The surface that the binder covered was made of an exposed strand, a neighboring helix with both charged and nonpolar side chains, the short loop leading into that helix, and a polar helix off to one side. It belonged to a translational machinery protein from an unclassified Luteitalea, possibly a single domain of that protein.

Target sequence: MRNHVGIWIDHKKAVIVQATDGRVTTSTLDSEVAAHPHFGGQQDGGGEKKYEERRSHDLARYYDEVLLQVKAPDGLLILGPGEAKRELLERFVRSASRGKCRVELETAGVLSDGQIAAKVKEHFSMAR

The starting design was a 92-residue minibinder that laid its strands across this surface.

Starting sequence: MAERYLSLFGLPAADAKQSPYEYEDERGRRRQAIEIAVEVTINGRRLYLELNIDESGERLRVWIFDLDRLVNLSADPFEDLEEALRFWRRLR

Predicted complex (target, then binder):
Amino acid sequence: MRNHVGIWIDHKKAVIVQATDGRVTTSTLDSEVAAHPHFGGQQDGGGEKKYEERRSHDLARYYDEVLLQVKAPDGLLILGPGEAKRELLERFVRSASRGKCRVELETAGVLSDGQIAAKVKEHFSMAR
Amino acid sequence: MAERYLSLFGLPAADAKQSPYEYEDERGRRRQAIEIAVEVTINGRRLYLELNIDESGERLRVWIFDLDRLVNLSADPFEDLEEALRFWRRLR
């Protein structure tokens, strides 16, 4: 296996770790969902509907941006707390890039970037 | 908490992973939840059982995902525990 990707993700940020032949690169991508707090002054029920539509659109864009960095992996590990990791996986499955990729999900709380990179390296060093 | 829910599914808590997390609901309010998840093999199928339980007790969501076929076994999450358990028992 040559191209391994690990992703720690929640609805606020993603940490993407590429692990290939012992070389590890890490990048971070922030969700715009957390940056748009201004529906606190809602006019009516329509304001809530617009908020939900914007949030859904922002999450979809966020997941697509994460997946742009995931190019035909041989193995994909997605870590994180809550529903974001599975939501990302569902979007990955619809992409043409999934191919023959082996996928794993793992529940994980908050981790530092270094801890995330270490978990990803360990995971794929034990893969066969 | 994991022991209580997993025993209802007939599963050992020792294999489960559990994590608290924060999310933003449909109204933009911050909520606290806990995820409980376990991978289980049933009839040769690798299944990922995921429960997301709101701290307030107001929201339960259960997903059952086939890790080999990469599909949810239902189109929507189960929001009712008895419904999720009924579906789970049919997988045997």

Nothing here was measured: both structures and outcomes were computed predictions. Each mutant was made from the best design so far, called the incumbent, and compared with it. All mutations were in the binder.

The first mutant combined Y21S, Y48L and W63D. Binder Y21 had rested on target P81 and G82, Y48 had lain against target L105 and hydrogen-bonded to T107, and W63 had covered target R86. Predicted affinity fell sharply, and the binder could no longer be placed reliably. Stripping aromatic rings from three strands probably removed too much contact surface, though no single mutation could be blamed.

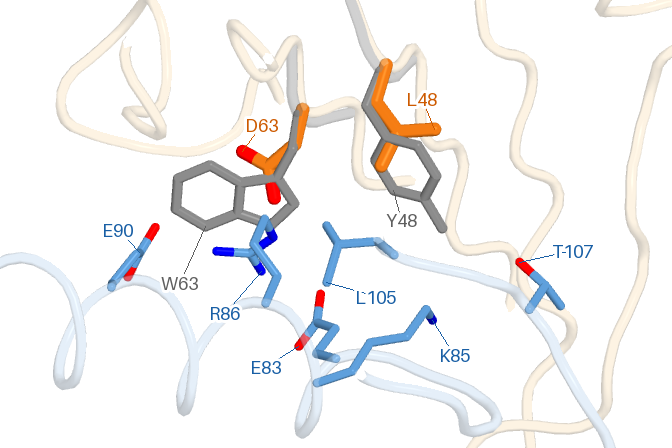
Y48L and W63D are overlaid on the earlier pose near target E83, K85, R86, E90, L105 and T107, with old side chains gray, new ones orange and target residues blue. Throughout, dashed lines are the polar contacts of just the one model drawn; some don't hold up in repeat predictions, and the text doesn't count them.

E26H changed a binder loop residue that leaned against target E52. Predicted binding was essentially unchanged, and the starting design stayed the incumbent. The histidine touched the same glutamate, while binder E24 gained a salt bridge to target R55. This loop position apparently did not require an acid.

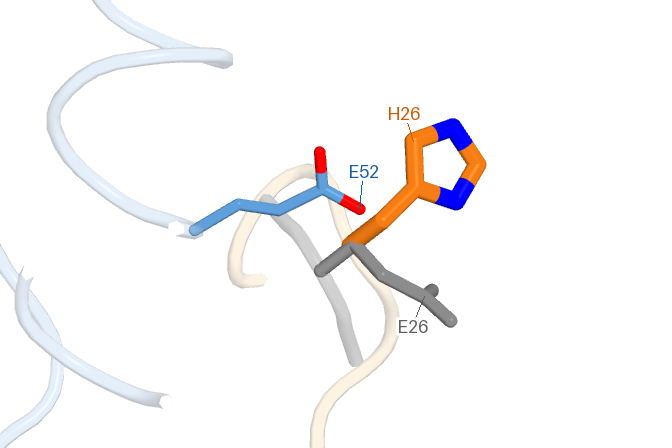
E26H is shown beside target E52.

R61L replaced an arginine on the binder's fourth strand that formed a salt bridge with target E83. The mutation was computed to be highly unfavorable. No dependable binding arrangement emerged. Leucine is shorter and uncharged, so the likely cause was the loss of a positive partner for the target's carboxylate.

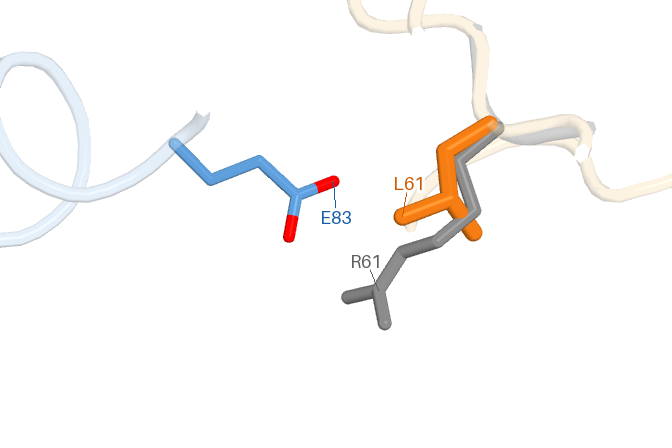
R61L is overlaid on the earlier pose next to target E83.

E35R reversed a charge on the second strand, where the glutamate had touched target G82, paired with K85 and hydrogen-bonded to T107. This mutant underperformed badly in silico, and its position on the target became uncertain. An arginine there would probably have faced repulsion from the target lysine and crowded the nearby loop.

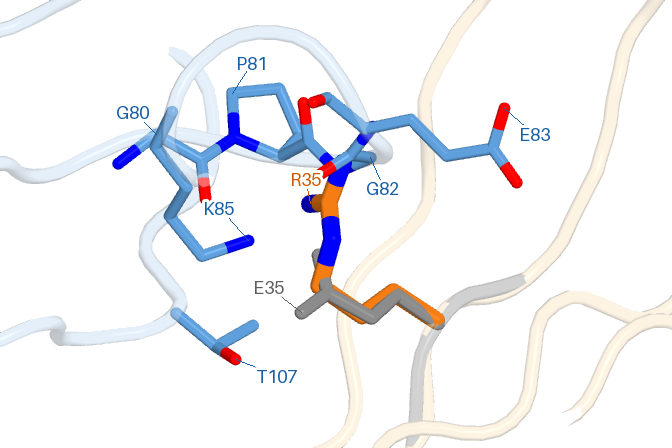
E35R is overlaid on the earlier pose among target G80, P81, G82, E83, K85 and T107.

Q18R, E24Q and E26I came together. Binder Q18 had grazed target T107, E24 had hydrogen-bonded to target Y51 and made a backbone hydrogen bond with R55, and E26 had met target E52. The set was predicted to weaken binding and was dropped. R18 still only grazed T107, Q24 bonded to both Y51 and R55, and I26 made faint contact with target E48, Y51 and E52. Elsewhere, binder W63 gained a hydrogen bond to target E83, and K17 lost its packing against target E106. Looser contact along the polar helix may have contributed, but the mutations' effects could not be separated.

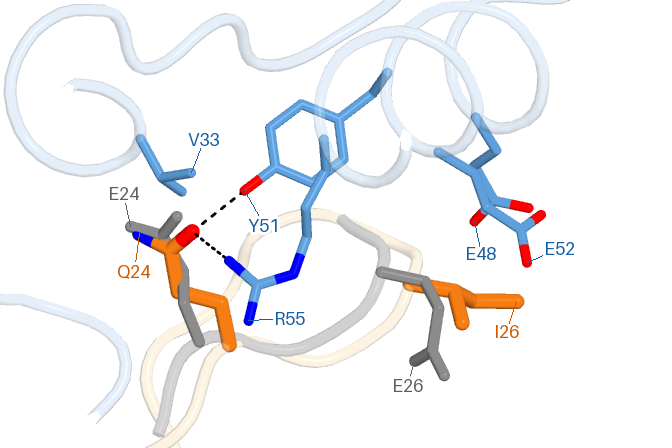
E24Q and E26I are shown with target V33, E48, Y51, E52 and R55.

F65V shrank a fourth-strand residue that sat against target L89. Predicted affinity rose, and this mutant became the incumbent. The valine lay against target L105, and target T107 gained a hydrogen bond from binder S19 and contact with A37. In exchange, binder E50 lost its salt bridge to target R86, N52 eased off target E83, and R61 came near the like-charged R86. The smaller nonpolar side chain may have let the sheet settle closer to the target strand.

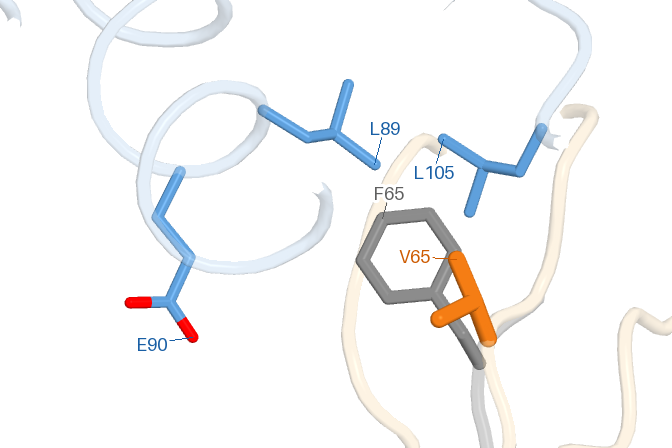
F65V is shown with target L89, E90 and L105.

The next mutant added K17T, R46H and L70K. Binder K17 and R46 had formed salt bridges with target E106 and E104, respectively, though each also lay near a positive residue, and L70 had nestled against target V93 and V103. The result was a large predicted loss. The binder adopted a different pose, with T17 on target H36, K70 against target L111 and bonded backbone to backbone with G109, and H46 without a lasting partner. Giving up the charge pairs while putting a lysine on a nonpolar patch plausibly undermined the original fit.

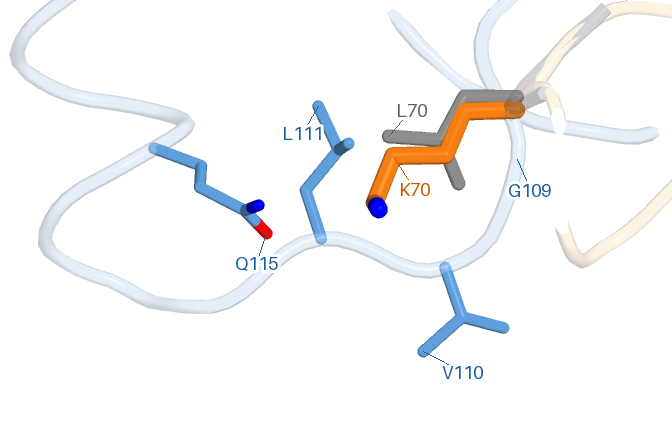
L70K is shown near target G109, V110, L111 and Q115, with the old binder laid onto the new pose.

Q18V, R30E and E50S followed. Binder Q18 had brushed target T107, R30 had no consistent partner, and E50 was by now paired with target K85. The combination was predicted to strengthen binding, and it joined F65V in the incumbent. None of the new residues held a steady contact with the target. Binder Y48, however, gained hydrogen bonds to the side chain and backbone of target T107, which lost its contacts with S19 and A37, and binder N72 closed against target E90. A small serine may have made room for the neighboring tyrosine, but the contacts did not reveal which mutation helped.

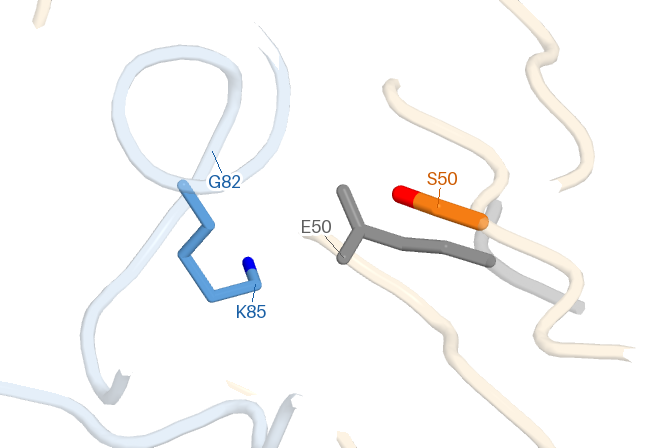
E50S is shown with target G82 and K85.

R61M returned to the arginine that lay against target E83 and paired with its charge. Predicted affinity dropped steeply. Methionine still touched E83 but could not form the salt bridge, while binder V65 lost contact with target L105 and P77 with target R86. Together with R61L, this suggested that the position needed the charge and that nonpolar contact was no substitute.

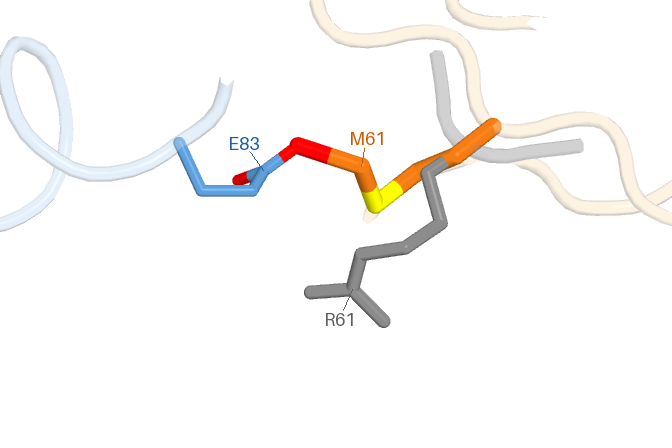
R61M is shown beside target E83.

E35F put a ring in place of the glutamate that bridged to target K85 and hydrogen-bonded to T107 and the backbone of G82. It was computed to be strongly unfavorable, leaving no trustworthy model of the complex. Phenylalanine can make none of those polar bonds. Since arginine had also fared poorly, the site seemed suited to a carboxylate in both size and charge.

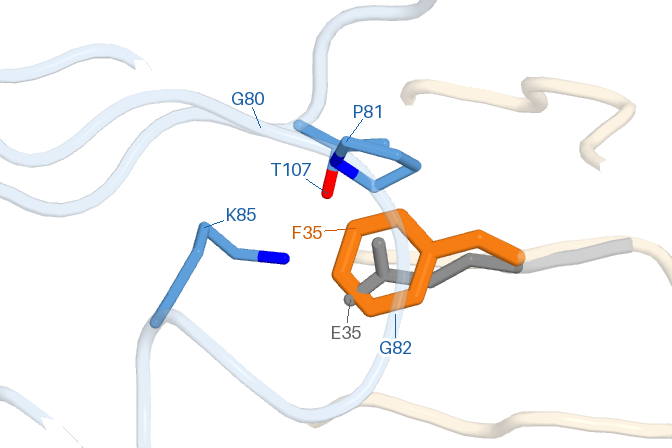
E35F is overlaid on the earlier pose among target G80, P81, G82, K85 and T107.

E24R, E26K and A75R each added positive charge. Binder E24 had touched target A35 and paired with R55, E26 had rested on target E52, and A75 had just reached target R86. The mutant was predicted to weaken binding greatly, and it found no well-defined placement. Repulsion from the target arginines was a reasonable explanation, although none of these mutations was tried alone.

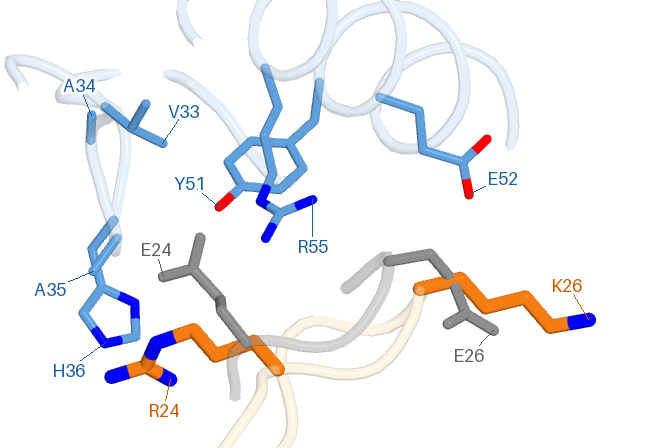
E24R and E26K are overlaid on the earlier pose near target A35, H36, Y51, E52 and R55.

Another mutant carried Y21Q, Y48E and L70Y. Binder Y21 had covered target P81 and G82, Y48 had spanned target K85 and L105 while bonding to T107, and L70 had sat against target R98 and V103. It underperformed the incumbent by a wide margin in silico. The complex was too uncertain for new contacts to be read. Losing the broad tyrosine faces, forcing a ring into the leucine's space, or both could have been responsible.

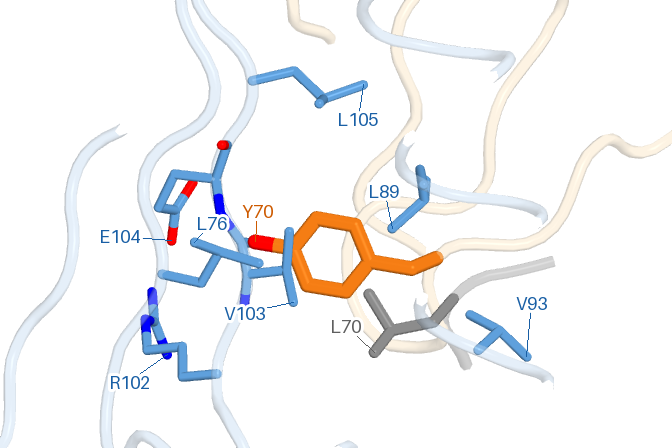
L70Y is overlaid on the earlier pose near target L76, L89, V93, V103 and L105.

A37T enlarged a second-strand alanine that only skimmed target T107. Predicted affinity fell, so the alanine stayed. The threonine pressed against T107 and hydrogen-bonded to it, but binder E35 lost its own hold on that residue, and K17 no longer lay against target E106. The new hydrogen bond appeared to displace more valuable contacts.

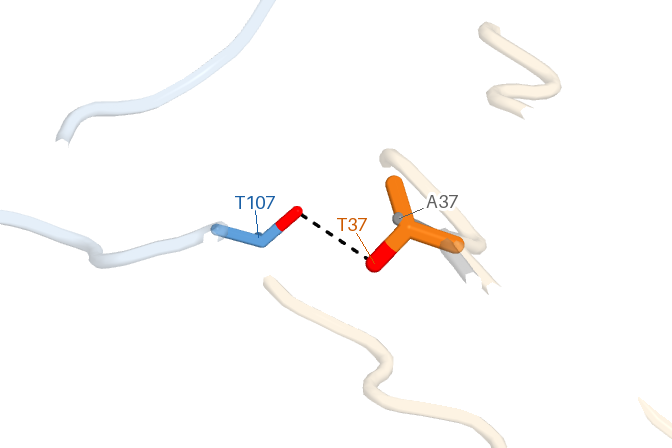
A37T is shown beside target T107.

E39T, farther along the same strand, removed a negative charge that had sat close to target E104. This brought a predicted gain, and the mutation was carried into the incumbent. The threonine itself only brushed target L105. Binder S19 gained hydrogen bonds to target T107 and the backbone of A108, while Y48 lost its bond to the T107 side chain and N72 its packing on target E90. Relief of repulsion between the acids was the likely reason, perhaps helped by threonine's preference for strands.

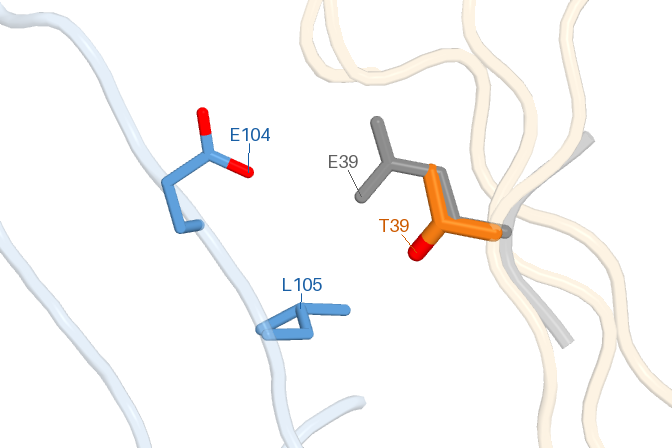
E39T is shown with target E104 and L105.

L70G deleted the fifth-strand side chain that lay against target R98 and V103. The change was computed to be unfavorable and was not kept. Glycine scarcely reached target L89, V93 and R98. Binder R46 and V65 picked up contacts, but Y48 lost its bond to the target T107 backbone, and R61 and W63 lost packing on target E83 and L105, respectively. The leucine probably filled space that kept the sheet seated, and flexible glycine may also have loosened the strand.

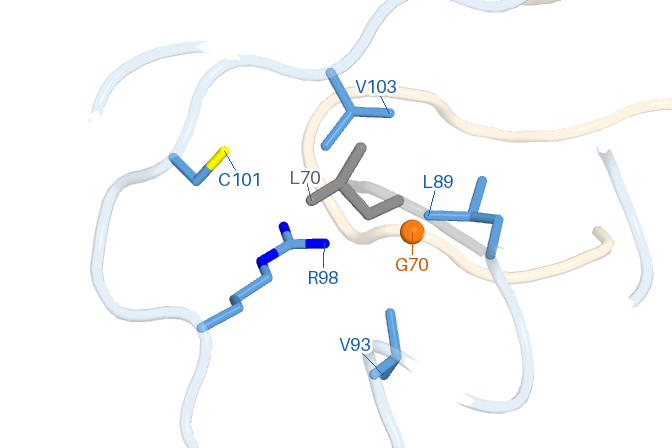
L70G is shown with target L89, V93, R98, C101 and V103.

E26L, Y48R and N72R were then combined. Binder E26 had touched target E52, Y48 had lain across target K85 and L105 and bonded to the T107 backbone, and N72 had contacted target R86 and hydrogen-bonded to E90. The predicted loss was large. L26 kept the E52 contact, R48 still reached L105 and T107, and R72 formed a salt bridge with E90. Yet R48 now sat near target K85 and R72 near target R86, and binder S19 lost its hydrogen bonds to target T107 and A108. Repulsion from these positive neighbors may have outweighed the new charge pair.

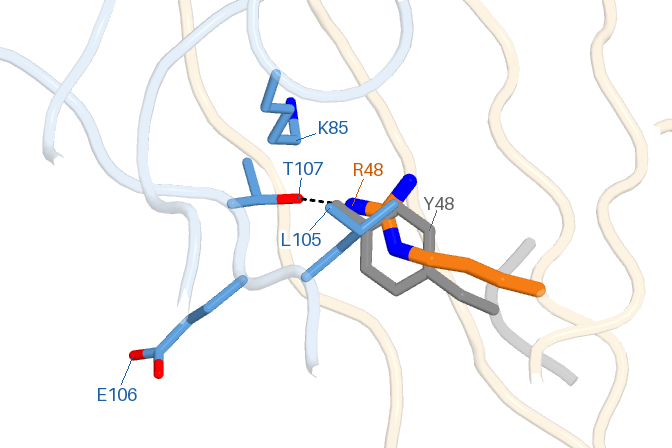
Y48R is shown with target K85, L105, E106 and T107.

The best design overall carried Q18V, R30E, E39T, E50S and F65V. It far outperformed the starting design in silico, and its interface was predicted with confidence.

Final sequence: MAERYLSLFGLPAADAKVSPYEYEDERGRERQAIEIAVTVTINGRRLYLSLNIDESGERLRVWIVDLDRLVNLSADPFEDLEEALRFWRRLR

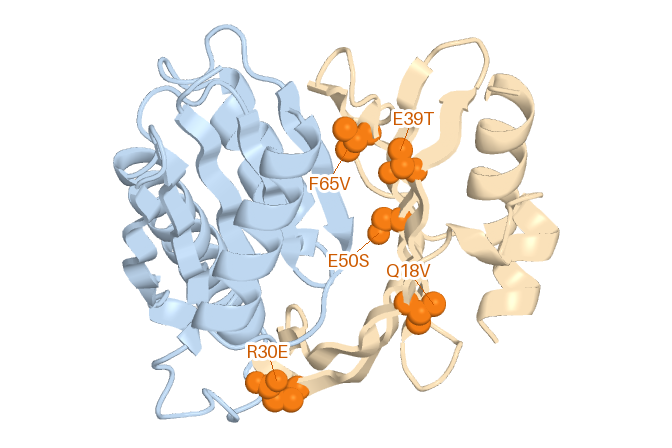
The whole final complex is shown with the target pale blue, the binder pale orange and the side chains that differ from the start as orange spheres.

For this target, the predictions favored a sheet with precisely placed charges. The clearest needs were an acid at binder position 35, facing target G82, K85 and T107, and an arginine at 61, facing target E83. Nonpolar side chains of moderate size suited the patch around target L89, V103 and L105, with valine preferred to phenylalanine at 65 and leucine to glycine at 70. Neutral threonine was favored at 39, near target E104, and alanine at 37. Evidence from combined mutations alone supported keeping the binder's aromatic Y21, Y48 and W63 and the salt bridges from K17, E24 and R46. The predictions disfavored trading the central charge pairs for nonpolar contact, crowding binder E35, and adding positive charge beside target R55, K85 or R86.